Edits to a minibinder against the anti-sigma F factor antagonist

The target is the anti-sigma F factor antagonist: MKFELARSGNLLIVQVAGELDHHFADEIRMRIDAEIMKPPVRNILFDFNRLSFMDSSGIGMIMGRYKKIKALGGKAWIICNNPNATRILEMSGVFKFIEKCRDVHDAV

The starting binder is: PNLSFEVLYKEIEPKLRGNFPEEDVRKVYENNRGRFEAFGREIKEKGLNYQQALDVMEKEFKKILKEDKITIDEQFILFLFFLAVIKRVLS

Predicted structure:
């Protein structure tokens, strides 16, 4: 598993490749939280196109970050064209809170 | 495998992060106990691997969401219970 954080203006982009399990979910959570503390981050986008596996810990990480972003008045997006990851996200109900998009230019 | 509320709740409680009273989570379990037991039985009897178990879970979830009027919170709790069943049966 590997991940990268990038910034585009007020948008924090989180790219994840490989397996997102409870060990990596904690690491990603800590890194994202550190970036959210730095202005001018207001919005977040999760890029899961290279994600091969996700468990419930990954969902918890996503929802926690959504709550933090919403408290700042921002929005969250997920890019996910992987069928396996999409079905996990759909079953969890996360797309009722976080907008699914095709690529980064569909976000803010 | 043991699919009692006590066993499954221990598995999912950390992922709920204290957002739900135990009583509300128990109600979701009790309303769906038969589904969890049938799901666990199918995984075991058919010798399903993880991906195959997710296939079965997805079919069951689509039926639940179409037939039942469940809240977003109940959907998340139910999602965690189904994954916990997979973990218990395959471990």
């Amino acid at each position: 598993m590997k991940f990268e954080l990038a910034r585009s203006g007020n948008l924090l982009i989180v790219q994840v490749a490989g397996e997102l399990d409870h060990h990596f979910a904690d690491e990603i959570r800590m890194r994202i939280d550190a970036e959210i503390m730095k202005p001018p981050v207001r919005n977040i986008l999760f890029d899961f196109n290279r994600l091969s596996f996700m468990d419930s810990s990954g969902i918890g990480m996503i929802m926690g970050r959504y709550k933090k972003i919403k408290a700042l008045g921002g929005k969250a997006w997920i890019i996910c064209n992987n069928p396996n990851a999409t079905r996990i996200l759909e079953m969890s109900g996360v797309f009722k809170f976080i907008e699914k998009c095709r690529d980064v230019h569909d976000a803010v | 495998p043991n699919l009692s509320f006590e066993v499954l709740y221990k598995e999912i409680e950390p992922k709920l992060r204290g957002n739900f009273p135990e009583e509300d989570v128990r109600k979701v379990y009790e309303n769906n106990r038969g589904r969890f037991e049938a799901f666990g039985r199918e995984i075991k009897e058919k010798g399903l691997n993880y991906q195959q178990a997710l296939d079965v879970m997805e079919k069951e979830f689509k039926k639940i969401l179409k037939e039942d009027k469940i809240t977003i919170d109940e959907q998340f709790i139910l999602f965690l219970f189904f994954l916990a069943v997979i973990k218990r049966v395959l471990s």

All structures and binding outcomes here come from computed models of the interface, not from measurement.

What is the verdict on R to E at position 17, in a binder loop?

Result: Highly beneficial to predicted binding. R17 has no steady partner, whereas E17 forms a salt bridge with target R65, so the charge reversal probably turns repulsion into attraction. Elsewhere, binder N19 and F76 gain contacts with target K67 and M63 respectively, while binder L54 stops packing against target R87. This variant becomes the running best.

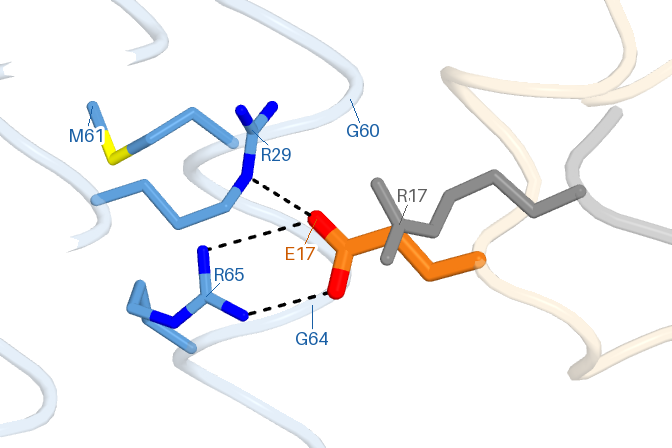
R to E at position 17, with the old side chain gray, the new one orange, and target R29, G60, M61, G64 and R65 blue. Here and below, any dashes link polar atoms that lie close in one sampled model; a bond that most other predictions lack is treated as absent in the text.

Judge the variant with L to Y at position 54, in binder helix 3: does binding drop?

Result: Yes, predicted binding drops. L54 rests against target I88 and makes a backbone hydrogen bond with target R87. Y54 trades both for contact with target M91, suggesting that the larger ring cannot settle where leucine does. L54 stays.

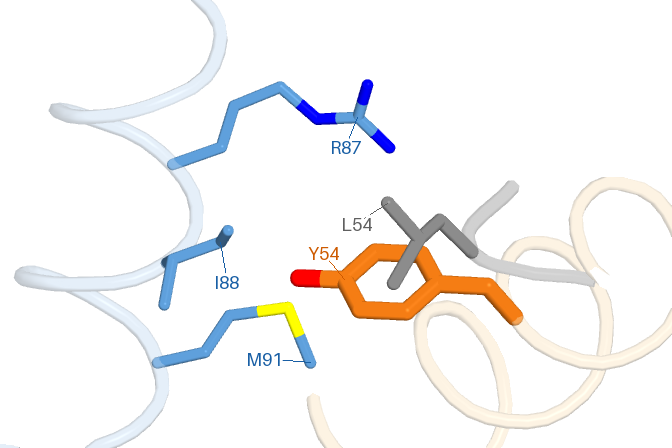
L to Y at position 54, beside target R87, I88 and M91.

What does F to Y at position 61, in binder helix 3, do to the strength of the complex?

Result: It weakens the modelled complex. Y61 still lies against target M91 and adds a hydrogen bond to its backbone. However, binder M57 loses touch with target M91, and binder Q75 with target S92. Accommodating the hydroxyl may cost more than its bond repays, and F61 is kept.

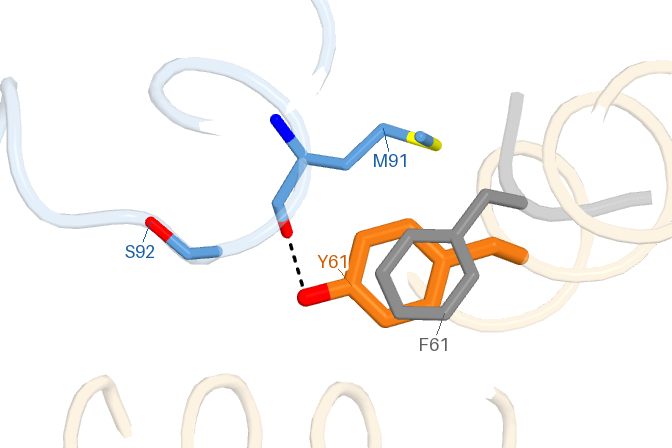
F to Y at position 61, near target M91 and S92.

Does L to M at position 83, in binder helix 4, weaken or strengthen association with the target?

Result: It greatly strengthens the predicted association. Both side chains touch target S56. Binder F79 now reaches that serine too, while binder L54 loses contact with target I88. Leucine's shape may hinder close packing here, though the contacts hardly explain so large a gain. M83 joins E17 in the running best.

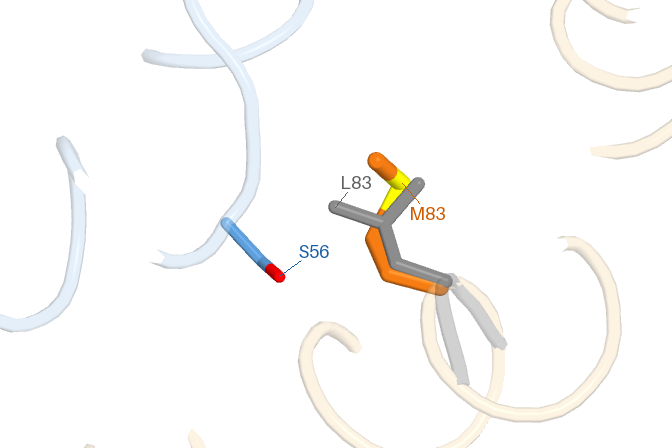
L to M at position 83, next to target S56.

Does K to A at position 10, in binder helix 1, hurt binding?

Result: No, computed binding is essentially unchanged. Neither residue makes lasting contact with the target, which probably explains why the charge is dispensable. The edit is not carried forward.

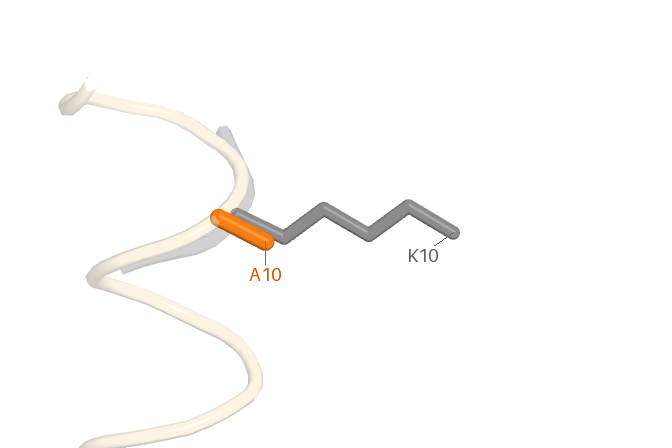
K to A at position 10, with no target residue close enough to draw.

Could E to K at position 58, in binder helix 3, boost affinity for the target?

Result: No, it is expected to reduce binding. E58 forms a salt bridge with target R87 and lies against both that arginine and target M91. K58 still touches the arginine but loses the rest, and it puts like charges together, a likely penalty. E58 remains.

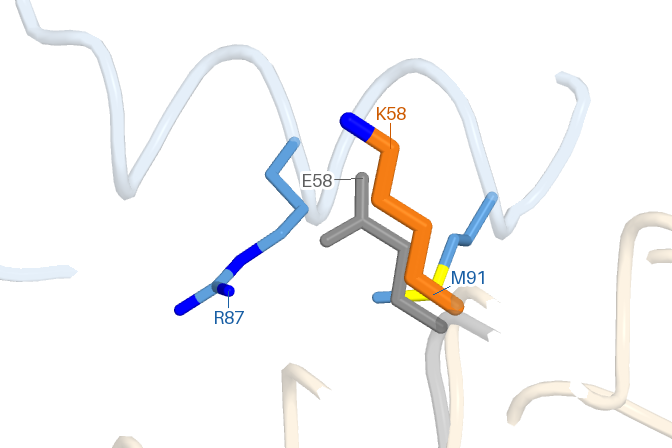
E to K at position 58, alongside target R87 and M91.

What is the verdict on K to L at position 15, in binder helix 1?

Result: Neutral, by prediction. Leucine preserves the packing against target S56 and S57 but gives up lysine's hydrogen bond to S56, so that bond seems to add little overall. The running best keeps K15.

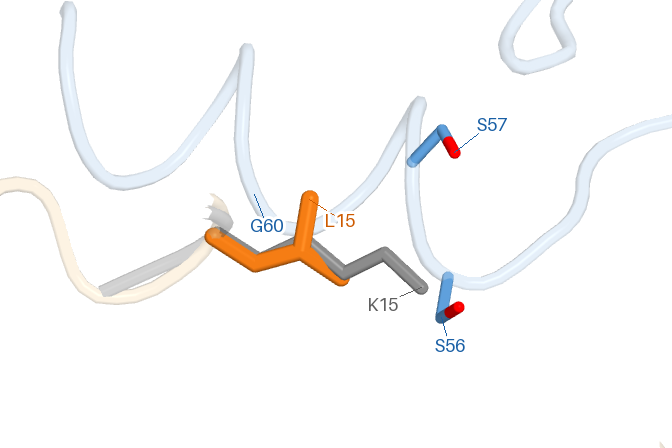
K to L at position 15, with target S56, S57 and G60.

Judge the variant with I to L at position 72, in binder helix 4: does binding drop?

Result: No, it holds steady in the model. These similarly sized hydrophobic residues both sit against target K96 and F97. Binder Q75 loses its hydrogen bond to target K96 at no evident cost. The edit is set aside.

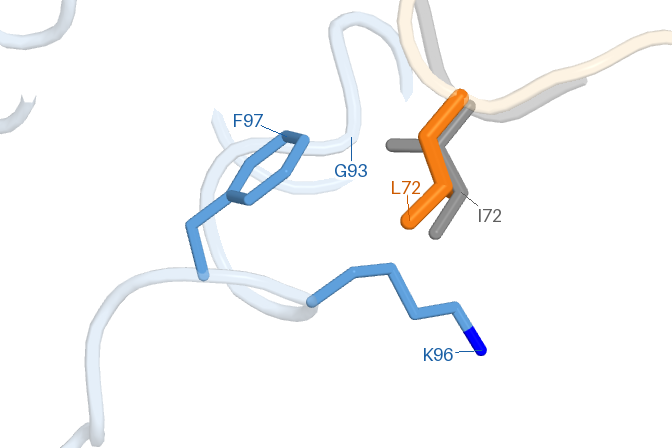
I to L at position 72, near target G93, K96 and F97.

What does L to Q at position 80, in binder helix 4, do to the strength of the complex?

Result: Nothing notable is predicted. L80 only grazes target S56, whereas Q80 hydrogen-bonds to its backbone. The new bond may merely repay the cost of drawing an amide out of water. L80 stays.

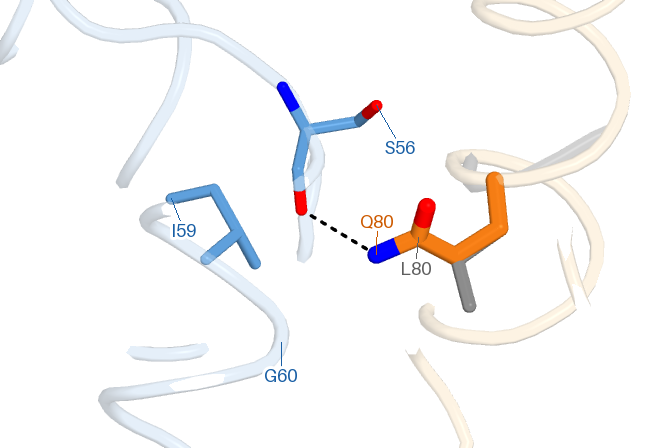
L to Q at position 80, beside target S56, I59 and G60.

Does F to Q at position 76, in binder helix 4, weaken or strengthen association with the target?

Result: It weakens the computed association. F76 covers the hydrophobic target residues I59 and M63, while Q76 only brushes target M63 and S92. The smaller, polar side chain probably leaves this greasy patch poorly covered. F76 is retained.

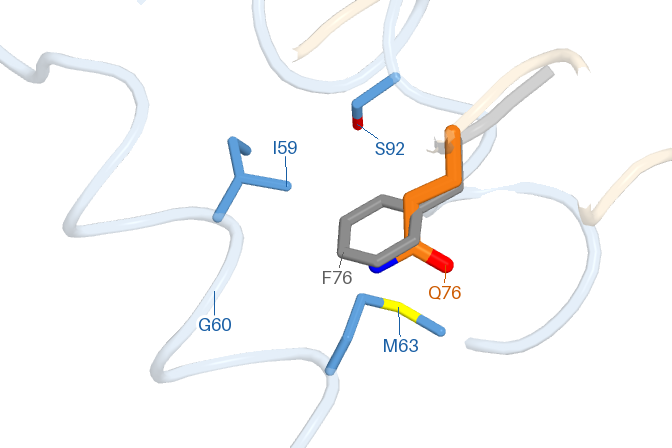
F to Q at position 76, with target I59, G60, M63 and S92.

Does Q to D at position 51, in binder helix 3, hurt binding?

Result: No, predicted binding is about the same. Q51 skims target N84 and R87, and D51 skims only the arginine. The added negative charge forms no salt bridge, perhaps because it sits too far out. The running best is unchanged.

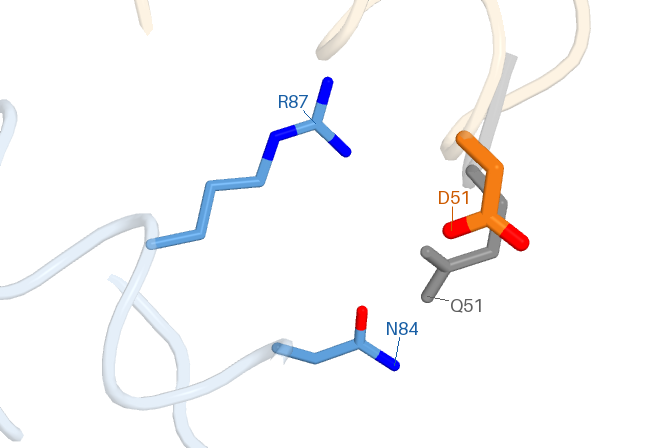
Q to D at position 51, near target N84 and R87.

Could D to T at position 73, in binder helix 4, boost affinity for the target?

Result: No, binding is expected to stay level. In this comparison D73 makes only glancing contact with target F97, and T73 has no steady partner, so there seems little to lose. D73 remains.

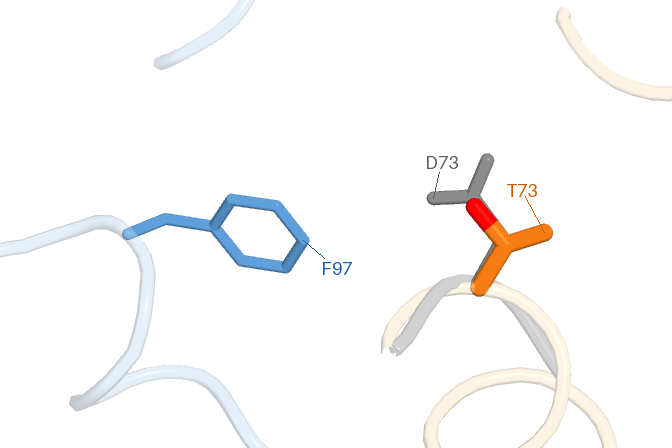
D to T at position 73, shown with target F97.

What is the verdict on F to Y at position 61, now that the binder carries M83?

Result: Detrimental to predicted binding. Y61 again keeps the contact with target M91 and hydrogen-bonds to its backbone, and binder L54 regains target I88. The earlier neighboring losses do not recur, so the contacts leave the decline unexplained. A hydroxyl may simply be costly to bury here. F61 stays.

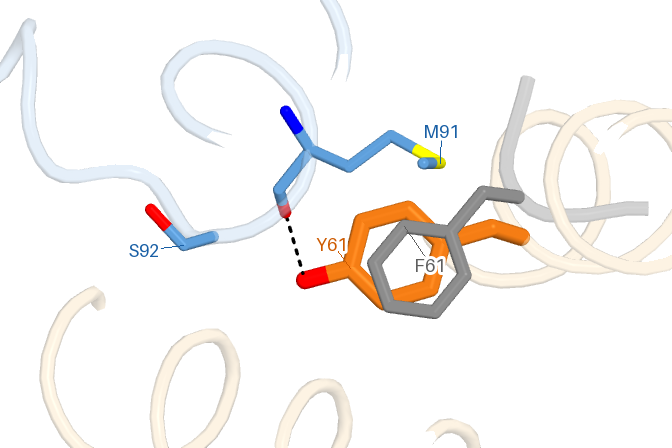
F to Y at position 61, beside target M91 and S92.

Judge the variant with I to P at position 72, in binder helix 4: does binding drop?

Result: No, predicted binding climbs. Proline touches target K96 and F97, as isoleucine and leucine do, and binder L54 recovers its contact with target I88. Since all three residues share the same partners, the benefit may come from proline's rigid backbone setting the local geometry of the helix. P72 enters the running best.

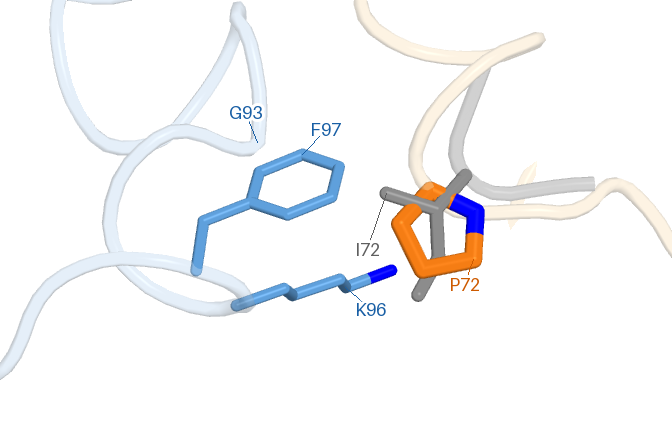
I to P at position 72, alongside target G93, K96 and F97.

What does M to T at position 83, in binder helix 4, do to the strength of the complex?

Result: Nothing notable, according to the model. Threonine maintains the contact with target S56. That a small polar residue does about as well suggests the earlier gain owes more to removing leucine than to methionine's length or sulfur. M83 is kept.

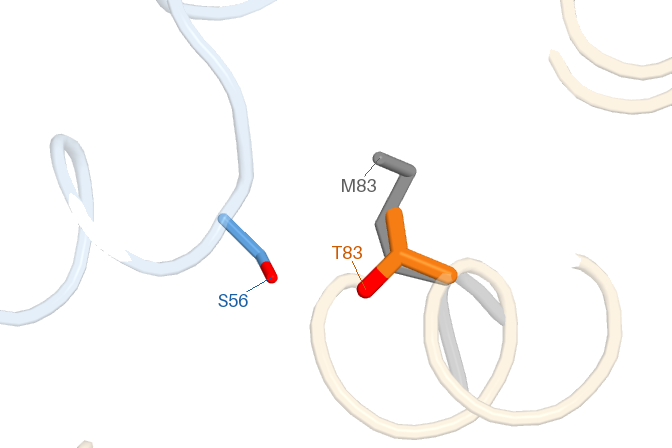
M to T at position 83, next to target S56.

Does D to L at position 73, in binder helix 4, weaken or strengthen association with the target?

Result: It is predicted to do neither. Here D73 is modelled in a salt bridge with target K67, which L73 exchanges for packing against target F97. With threonine also neutral, neither interaction appears essential. The edit is not adopted.

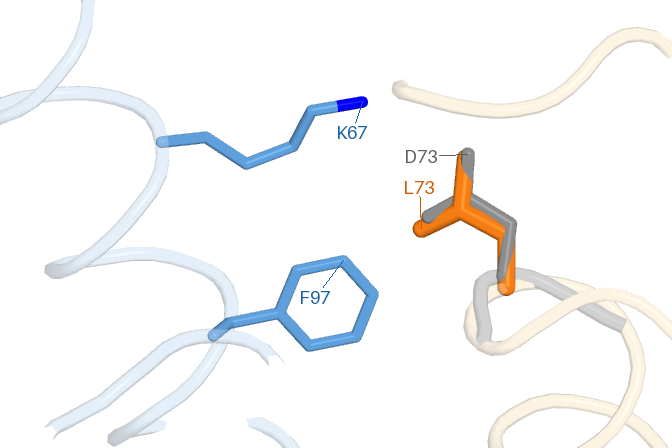
D to L at position 73, near target K67 and F97.

The best design overall combines R to E at position 17, L to M at position 83 and I to P at position 72. Its interface is modelled with confidence, and it is predicted to bind far better than the start.

Its sequence is: PNLSFEVLYKEIEPKLEGNFPEEDVRKVYENNRGRFEAFGREIKEKGLNYQQALDVMEKEFKKILKEDKITPDEQFILFLFFMAVIKRVLS

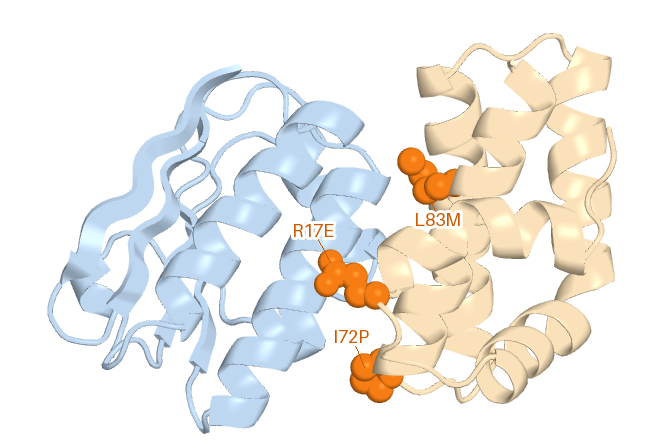
The whole final complex, with the target pale blue, the binder pale orange and the side chains that differ from the start as orange spheres.

What does this target want from a binder? The predictions favor a hydrophobic center: binder F76 against target I59 and M63, binder M57 and F61 against target M91, and binder L54 against target I88. Binder F79 spans much of this surface and binder Q75 hydrogen-bonds to the backbone of target E90 and M91, though no variant tests either.

Around that center, the predictions favor acidic side chains facing the target's arginines, with binder E17 pairing with target R29 and R65 in the final model, and binder E58 with target R87. They also prefer proline at binder position 72, and methionine or threonine over leucine at 83. Binder positions 10, 15, 51, 73 and 80 tolerate the edits tried.

The choices to avoid in the binder are positive charge at 17 or 58, tyrosine at 54 or 61, and glutamine in place of the ring at 76. An extra hydrogen bond, as at 61 or 80, is not enough by itself to improve predicted binding.